A phenylalanine on a short helix marks this site on the target, a YopX protein domain-containing protein. Around it, loops and strands offer a mixture of nonpolar side chains, backbone groups and charges, which a minibinder of 81 residues meets with its second and third helices. All structures and binding outcomes here are computed predictions, and none has been measured.

Target sequence: MKPLVYKGLRKNLNRSEWVSSDEIKQSYSQIRLLSVENDTYAWVPIEDGTLCRGSEAKDNTGQRIYEKDHIEFDCKSIQDKPMVGEVYYSVDKYQWRCKAINQQDTPQHDAVLDFDLAFVLNNGKVKVIGNRLEGYEHE

Starting binder: MDFEKLPAREQHKIFVENYPQIVEDFKKSGNYAEVFNYLHDLIWGIIQGLDEDDEEDKKLKEDLLRYLKELYKIYQELIKQ

The predicted pose of the binder on its target:
Amino acid sequence: MKPLVYKGLRKNLNRSEWVSSDEIKQSYSQIRLLSVENDTYAWVPIEDGTLCRGSEAKDNTGQRIYEKDHIEFDCKSIQDKPMVGEVYYSVDKYQWRCKAINQQDTPQHDAVLDFDLAFVLNNGKVKVIGNRLEGYEHE
Amino acid sequence: MDFEKLPAREQHKIFVENYPQIVEDFKKSGNYAEVFNYLHDLIWGIIQGLDEDDEEDKKLKEDLLRYLKELYKIYQELIKQ
């Protein structure tokens, strides 16, 4: 089995910097990820609610794809222009999925296009372009 | 017999045979994103049952991807109304 990998936003940096690790611990309500900085180990606290599980998949640049990541995908077997989706794990389908976040829908505003992540990876070019949790200096 | 238990080549044959009706039902559905998502998952499921190294199965995969692209174009036309 492949080890689980996580990432989270480092505490007290306005959600500007990720740390990733396969070593996690929780003491009381604080989650920490093990990082190696300047050849030393440090248990880095992360912001509450920012822990993201990593899938086993990587984008076309070799970057691992995590929960809530935003991916741009160029899937010519669907359409000619790129789409943007948000990655999640579906408990009901037991698989990683990508739901469109930049498409205009008709009056059924709770219905969006939703793809198997494996399909997107096998049938197009994929690039991680961000994460839902990034960039909120005033949140 | 359950569709999901059929060999992928039989699933492809059935899909192609019913494609005109599938398109008609899709256009009349009123639930365009939901129906497209179902059809996408159906097609992808068939493709996953094909042998990537078999030359005939490669042709079936390309055929199914062509249908998927057509269905997406239909979806786009339907939501413009």
């Amino acid at each position: 089995m492949k080890p689980l990998v996580y990432k989270g936003l480092r505490k007290n940096l306005n959600r500007s910097e990720w740390v990733s690790s396969d070593e996690i611990k929780q003491s009381y309500s604080q989650i920490r990820l093990l990082s190696v900085e300047n050849d030393t180990y440090a248990w880095v606290p992360i912001e509450d609610g920012t822990l993201c599980r990593g899938s086993e998949a990587k984008d076309n640049t070799g970057q691992r794809i995590y929960e809530k990541d935003h991916i741009e995908f160029d899937c010519k077997s669907i359409q000619d222009k790129p789409m943007v989706g948000e990655v999640y794990y579906s408990v009901d389908k037991y698989q990683w999925r990508c739901k469109a976040i930049n498409q205009q829908d008709t009056p059924q505003h709770d219905a969006v296009l939703d793809f198997d992540l494996a399909f997107v990876l096998n049938n197009g070019k994929v690039k991680v372009i961000g994460n839902r949790l990034e960039g909120y200096e005033h949140e | 017999m359950d569709f999901e238990k059929l060999p992928a080549r039989e699933q492809h044959k059935i899909f192609v045979e019913n494609y005109p009706q599938i398109v008609e039902d899709f256009k009349k559905s009123g639930n365009y994103a939901e129906v497209f998502n179902y059809l996408h998952d159906l097609i992808w499921g068939i493709i996953q049952g094909l042998d990537e190294d078999d030359e005939e199965d490669k042709k079936l995969k390309e055929d199914l991807l062509r249908y998927l692209k057509e269905l997406y174009k239909i979806y786009q036309e339907l939501i413009k109304q």

Each swap is made in the binder, on the running best, which at first is the starting design.

## Design 1: K69Q

Carrying K69Q, the binder is predicted to bind about as well as the running best. On helix 3, the lysine forms a salt bridge with target D80, hydrogen-bonds to the backbone of target K76 and rests against target S77. Glutamine stays against S77 and makes a backbone-to-backbone bond with it, but loses the other links, and binder Q76 loses its bond to target Q79. A neutral polar residue seems able to compensate here. The running best keeps lysine.

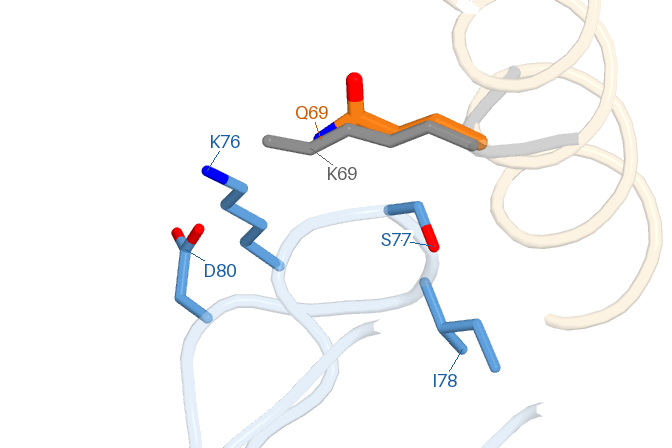
K69Q beside target K76, S77, I78 and D80, with the old side chain in gray, the new one in orange and target residues in blue. In every panel, a dashed line is a polar contact in that particular model; the text goes by what most predictions agree on, which may be fewer bonds.

## Design 2: A33E

The A33E variant is judged far worse than the running best in predicted binding. The alanine, on helix 2, fits against target A111 and V112. With glutamate, the binder cannot be placed reliably, probably because a longer, charged side chain suits this close nonpolar contact poorly.

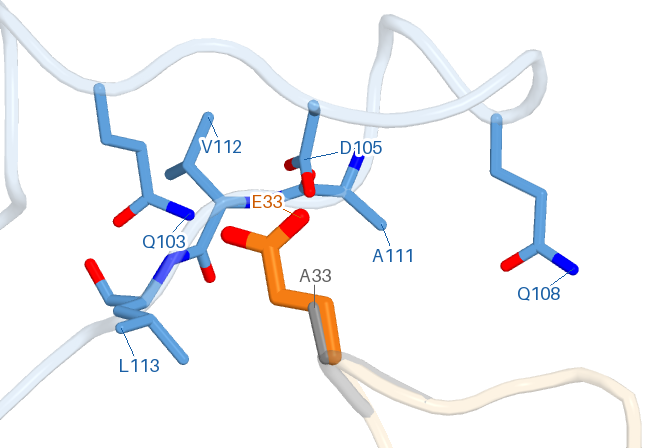
A33E laid onto the earlier design's pose, near target A111, V112 and L113.

## Design 3: N31K

With N31K, binding is expected to increase relative to the running best. Neither side chain at this binder loop position keeps a steady hold on the target, so the contacts do not explain the gain. The swap is carried forward.

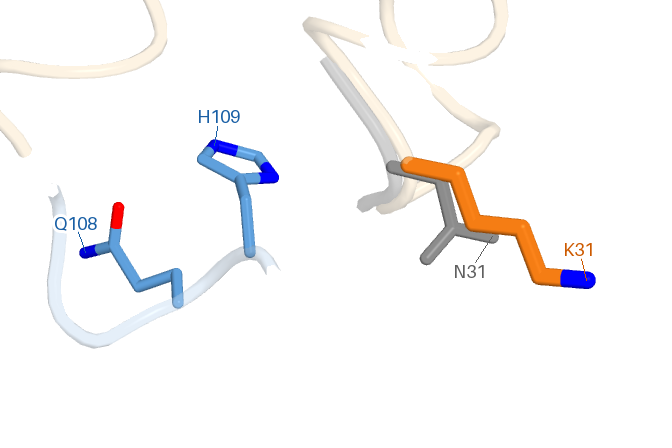
N31K with target Q108 and H109.

## Design 4: D41K

Carrying D41K, the binder is predicted to bind far worse than the running best. The aspartate on helix 2 forms salt bridges with target K93 and R97. Lysine would bring a positive charge toward these positive groups, which may be why no dependable bound arrangement emerges.

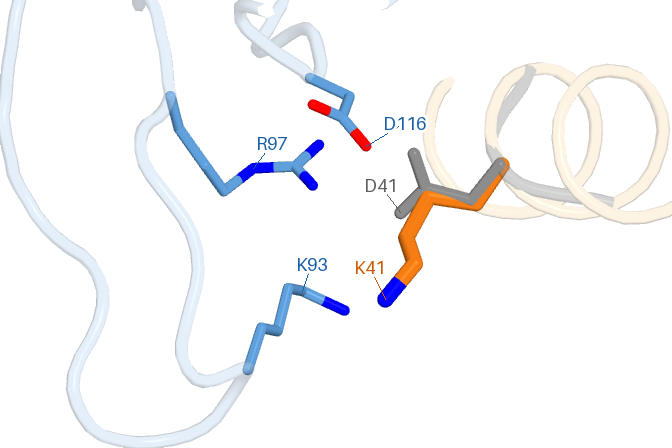
D41K laid onto the earlier design's pose, with target K93, R97 and D116.

## Design 5: L68K

Set against the running best, the L68K variant has far worse computed binding. The leucine on helix 3 lies against target F119, the phenylalanine that marks the site. With lysine, the binder's placement becomes uncertain. The likely cost is trading a nonpolar cover for the ring for a charge that prefers water.

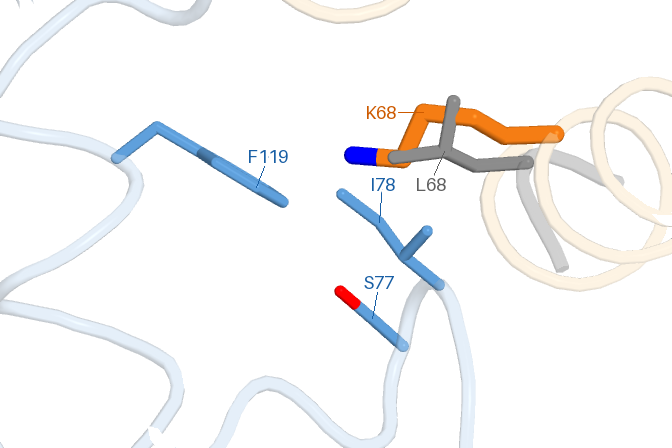
L68K with target S77, I78 and F119.

## Design 6: Y72F

Once Y72F is introduced, binding is expected to rise above that of the running best. On helix 3, phenylalanine keeps the tyrosine's packing against target I78, Q79 and L113 while giving up its hydrogen bond to Q79. Elsewhere, the backbones of binder Y32 and A33 gain bonds to target D110. The ring appears to be the useful part, as a hydroxyl at an interface does not always repay the cost of leaving water. This design becomes the running best.

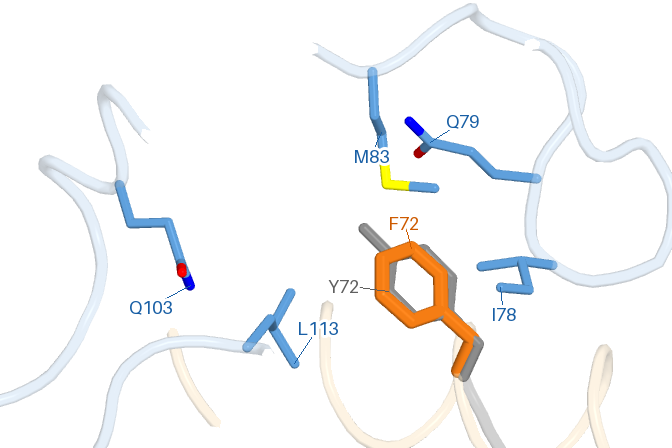
Y72F with target I78, Q79 and L113.

## Design 7: K69M

The binder carrying K69M is modelled as binding far worse than the running best. Its pose shifts, and position 69 leaves target K76, S77 and D80 for target F119 and N123. Binder W44 loses its bond to target D116, binder N37 loses packing, and binder E34 nears the like charge of target D110. Some new packing forms, but methionine lacks the polar tip of lysine or glutamine, which may help hold the helix at the target loop.

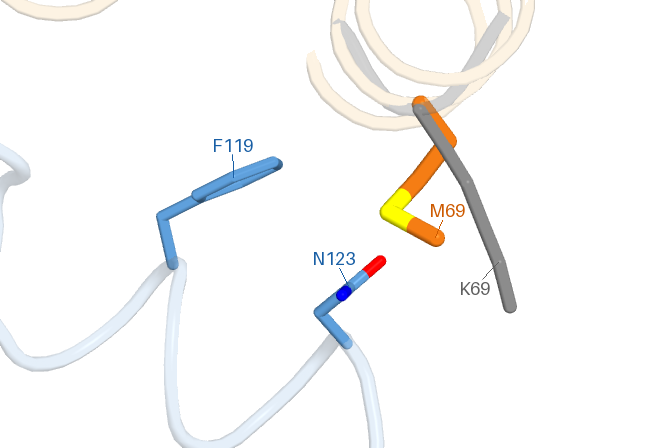
K69M near target F119 and N123, with the old binder laid onto the new pose.

## Design 8: K69D

Compared with the running best, the K69D variant is far worse in predicted binding. The pose again shifts, leaving aspartate only grazing target F119 and N123. Binder F36 parts from target L113, and binder W44 loses its bond to target D116. Polarity alone seems insufficient: aspartate is short, cannot donate a side-chain hydrogen bond and would repel target D80.

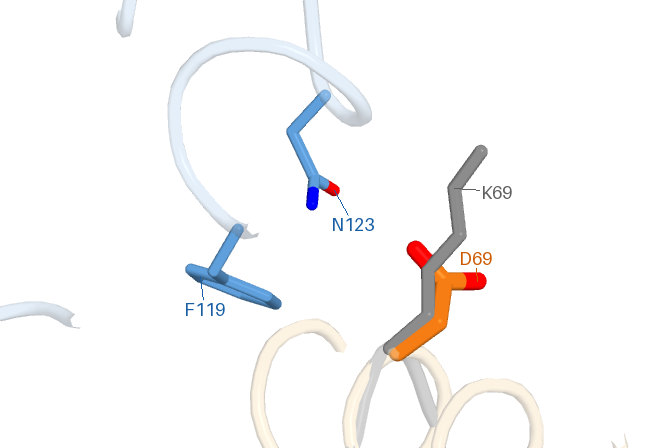
K69D with target F119 and N123, the old binder overlaid on the new pose.

## Design 9: L65Q

With L65Q, binding is expected to decrease relative to the running best. The leucine on helix 3 sits against target S77 and F119, whereas glutamine merely brushes target N123. Other contacts go too, including that of binder F36 with target F115. An amide is apparently a poor substitute for hydrocarbon beside the target ring.

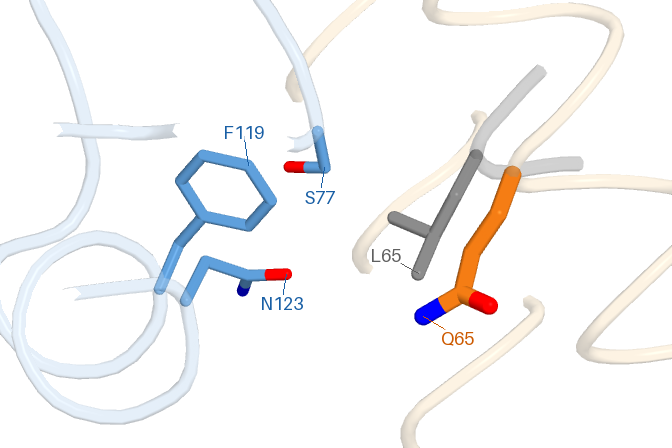
L65Q with target S77, F119 and N123.

## Design 10: Y32S

Carrying Y32S, the binder is predicted to bind much like the running best. On helix 2, serine keeps the backbone bond to target D110 and adds hydrogen bonds to that residue and to the backbone of target Q108. Binder Y75 also engages target H109, but binder E34 approaches the negative target D110 and binder I79 leaves target P107. Gains and losses may cancel, and tyrosine stays.

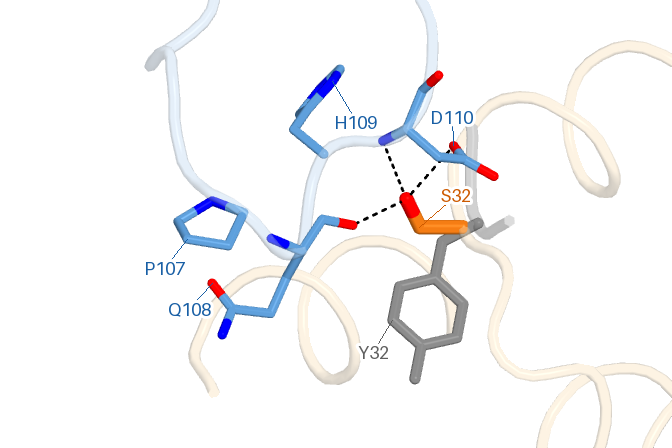
Y32S with target P107, Q108, H109 and D110.

## Design 11: W44F

The W44F variant is judged roughly equivalent to the running best in computed binding. The tryptophan on helix 2 covers target D116, A118, F119 and N122 and hydrogen-bonds to D116. Phenylalanine loses that bond and the N122 contact but retains the rest, suggesting that the shared aromatic packing matters most. Tryptophan is retained.

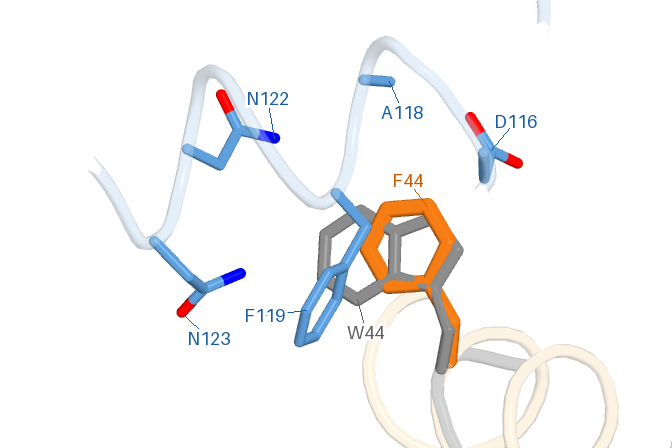
W44F with target D116, A118, F119 and N122.

## Design 12: L65K

Once L65K is introduced, binding is expected to fall below that of the running best. Lysine scarcely reaches target S77 and loses the leucine's contact with target F119, while binder K69 loses its bond to the backbone of target K76. As with glutamine, a polar end seems to unsettle both the local packing and its neighbors.

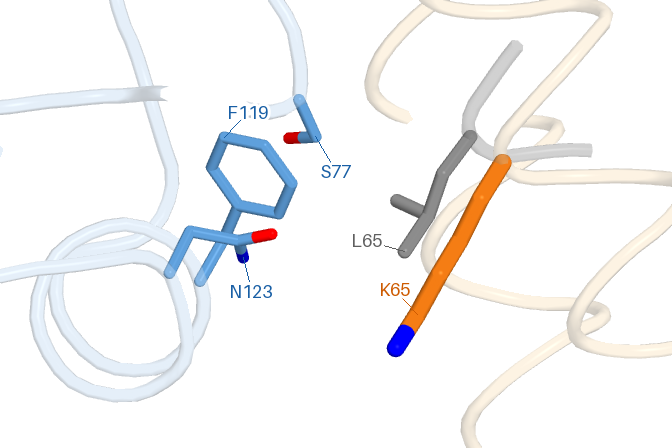
L65K with target S77, F119 and N123.

## Design 13: H40Q

The binder carrying H40Q is modelled as binding about as well as the running best. The histidine on helix 2 touches target F115 and F119 and bonds to the backbone of target D116. Glutamine keeps the F115 contact and bonds instead to the backbone of target D114. Histidine's particular contacts appear replaceable, though the swap is not carried forward.

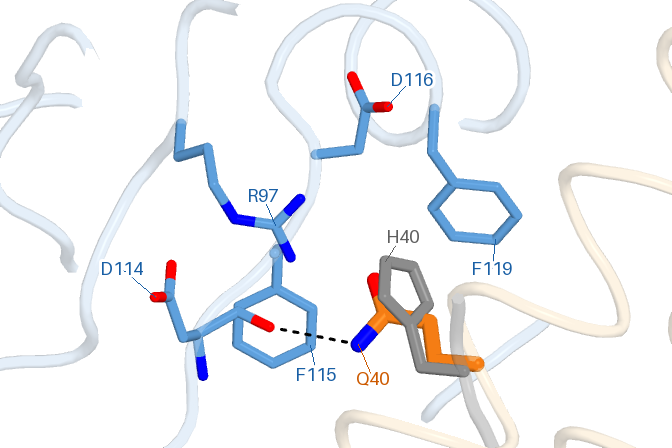
H40Q with target D114, F115, D116 and F119.

## Design 14: H40A

Against the running best, the H40A variant is judged better in predicted binding. Alanine gives up the histidine's packing and hydrogen bond and makes no lasting target contact, so the contacts alone do not explain the result. Possibly histidine and glutamine both cost more to accommodate than their interactions return. The swap joins N31K and Y72F in the running best.

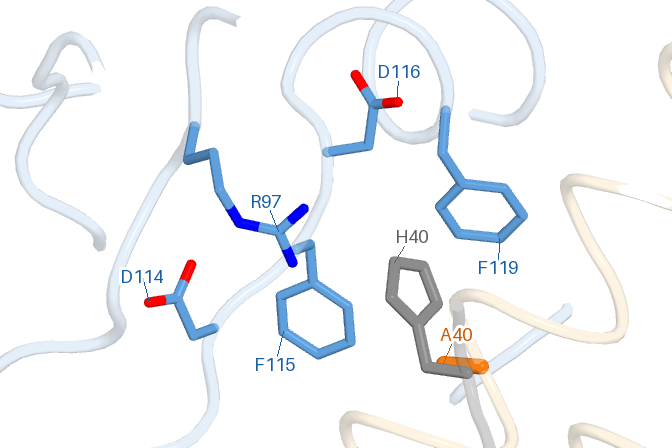
H40A with target D114, F115, D116 and F119.

## Design 15: D41A

With D41A, binding is expected to drop far below that of the running best. The salt bridges to target K93 and R97 vanish with nothing in their place, and binder L65 loses contact with target F119. Since removing the charge and reversing it are both very costly, the attraction itself appears important.

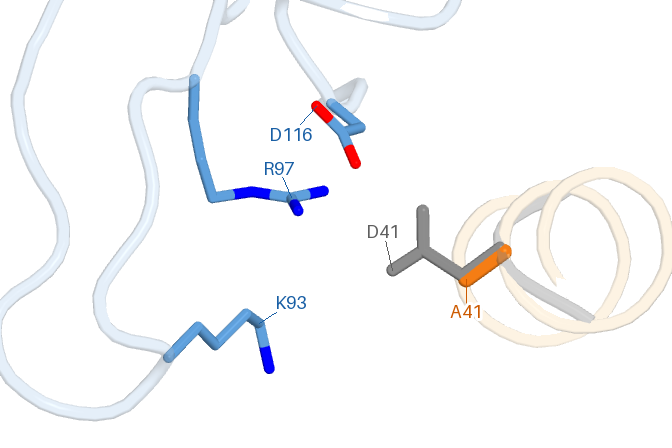
D41A with target K93, R97 and D116.

## Design 16: K69Y

Carrying K69Y, the binder is predicted to bind far worse than the running best. No reliable pose is found, so the new contacts are unknown. A bulky, rigid ring probably cannot fit the target loop around K76, S77 and D80 as flexible, polar lysine or glutamine can.

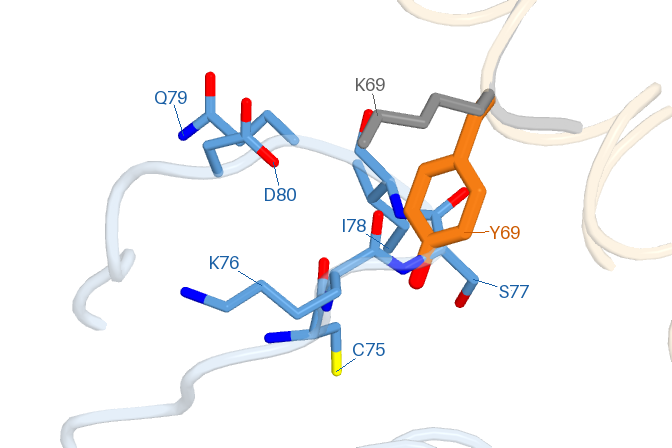
K69Y laid onto the earlier design's pose, near target K76, S77 and D80.

## Design 17: A33Y

The A33Y variant ranks far below the running best in computed binding. Tyrosine touches target A111 as alanine does, and binder A40 gains contact with target F115, so the contacts offer no clear cause. Taken with A33E, the result suggests that this position has little tolerance for a larger side chain.

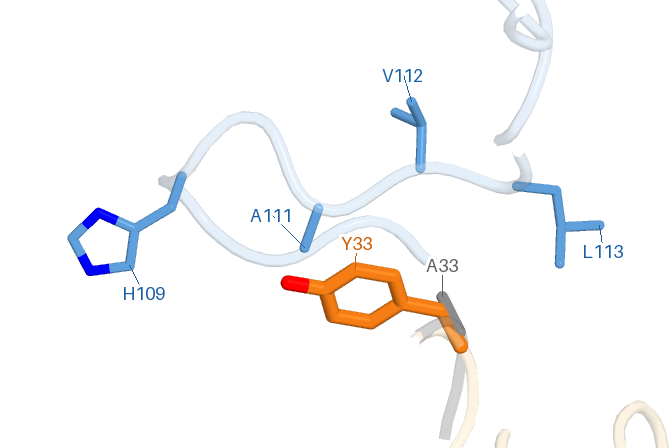
A33Y with target H109, A111, V112 and L113.

## Design 18: Y32F

With Y32F, binding is expected to stay about level with the running best. In that design the tyrosine has no persistent target contact, whereas phenylalanine leans on target Q108 and bonds through its backbone to target D110. As with serine, added contacts here bring no evident benefit, and the swap is not kept.

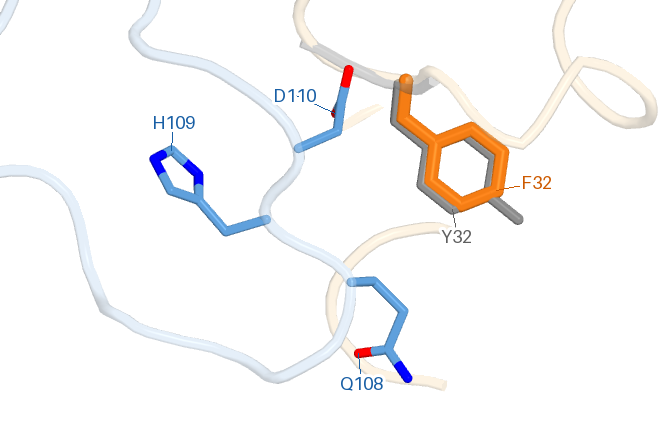
Y32F with target Q108, H109 and D110.

## What the target favors

The best design overall carries N31K, H40A and Y72F. Its predicted binding is far better than that of the start, and its interface is modelled with confidence.

Final binder: MDFEKLPAREQHKIFVENYPQIVEDFKKSGKYAEVFNYLADLIWGIIQGLDEDDEEDKKLKEDLLRYLKELFKIYQELIKQ

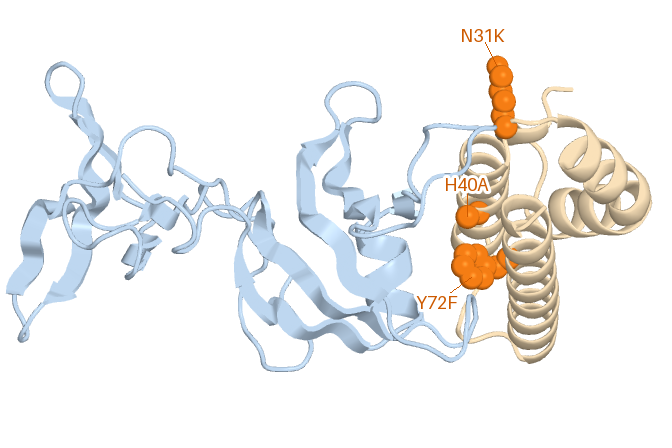
The whole final complex, with the target in pale blue, the binder in pale orange and side chains that differ from the start as orange spheres.

On binder helix 2, the predictions favor a small residue at 33 against target A111 and a negative charge at 41 facing target K93 and R97. Alanine is preferred to histidine or glutamine at 40, and either tryptophan or phenylalanine serves at 44. Binder F36 and N37 also engage the target stretch from V112 to F115, though neither is varied. Binder position 32 is tolerant, and lysine is favored over asparagine in the loop at 31 for no evident structural reason.

On helix 3, the predictions favor leucines at 65 and 68 against target F119, and phenylalanine at 72 against target I78, Q79 and L113. Binder position 69 suits a flexible hydrogen-bond donor beside target S77: lysine or, at least in the starting design, glutamine. The predictions weigh against enlarging 33, removing or reversing the charge at 41, replacing the leucines with polar or charged residues, and placing methionine, aspartate or tyrosine at 69.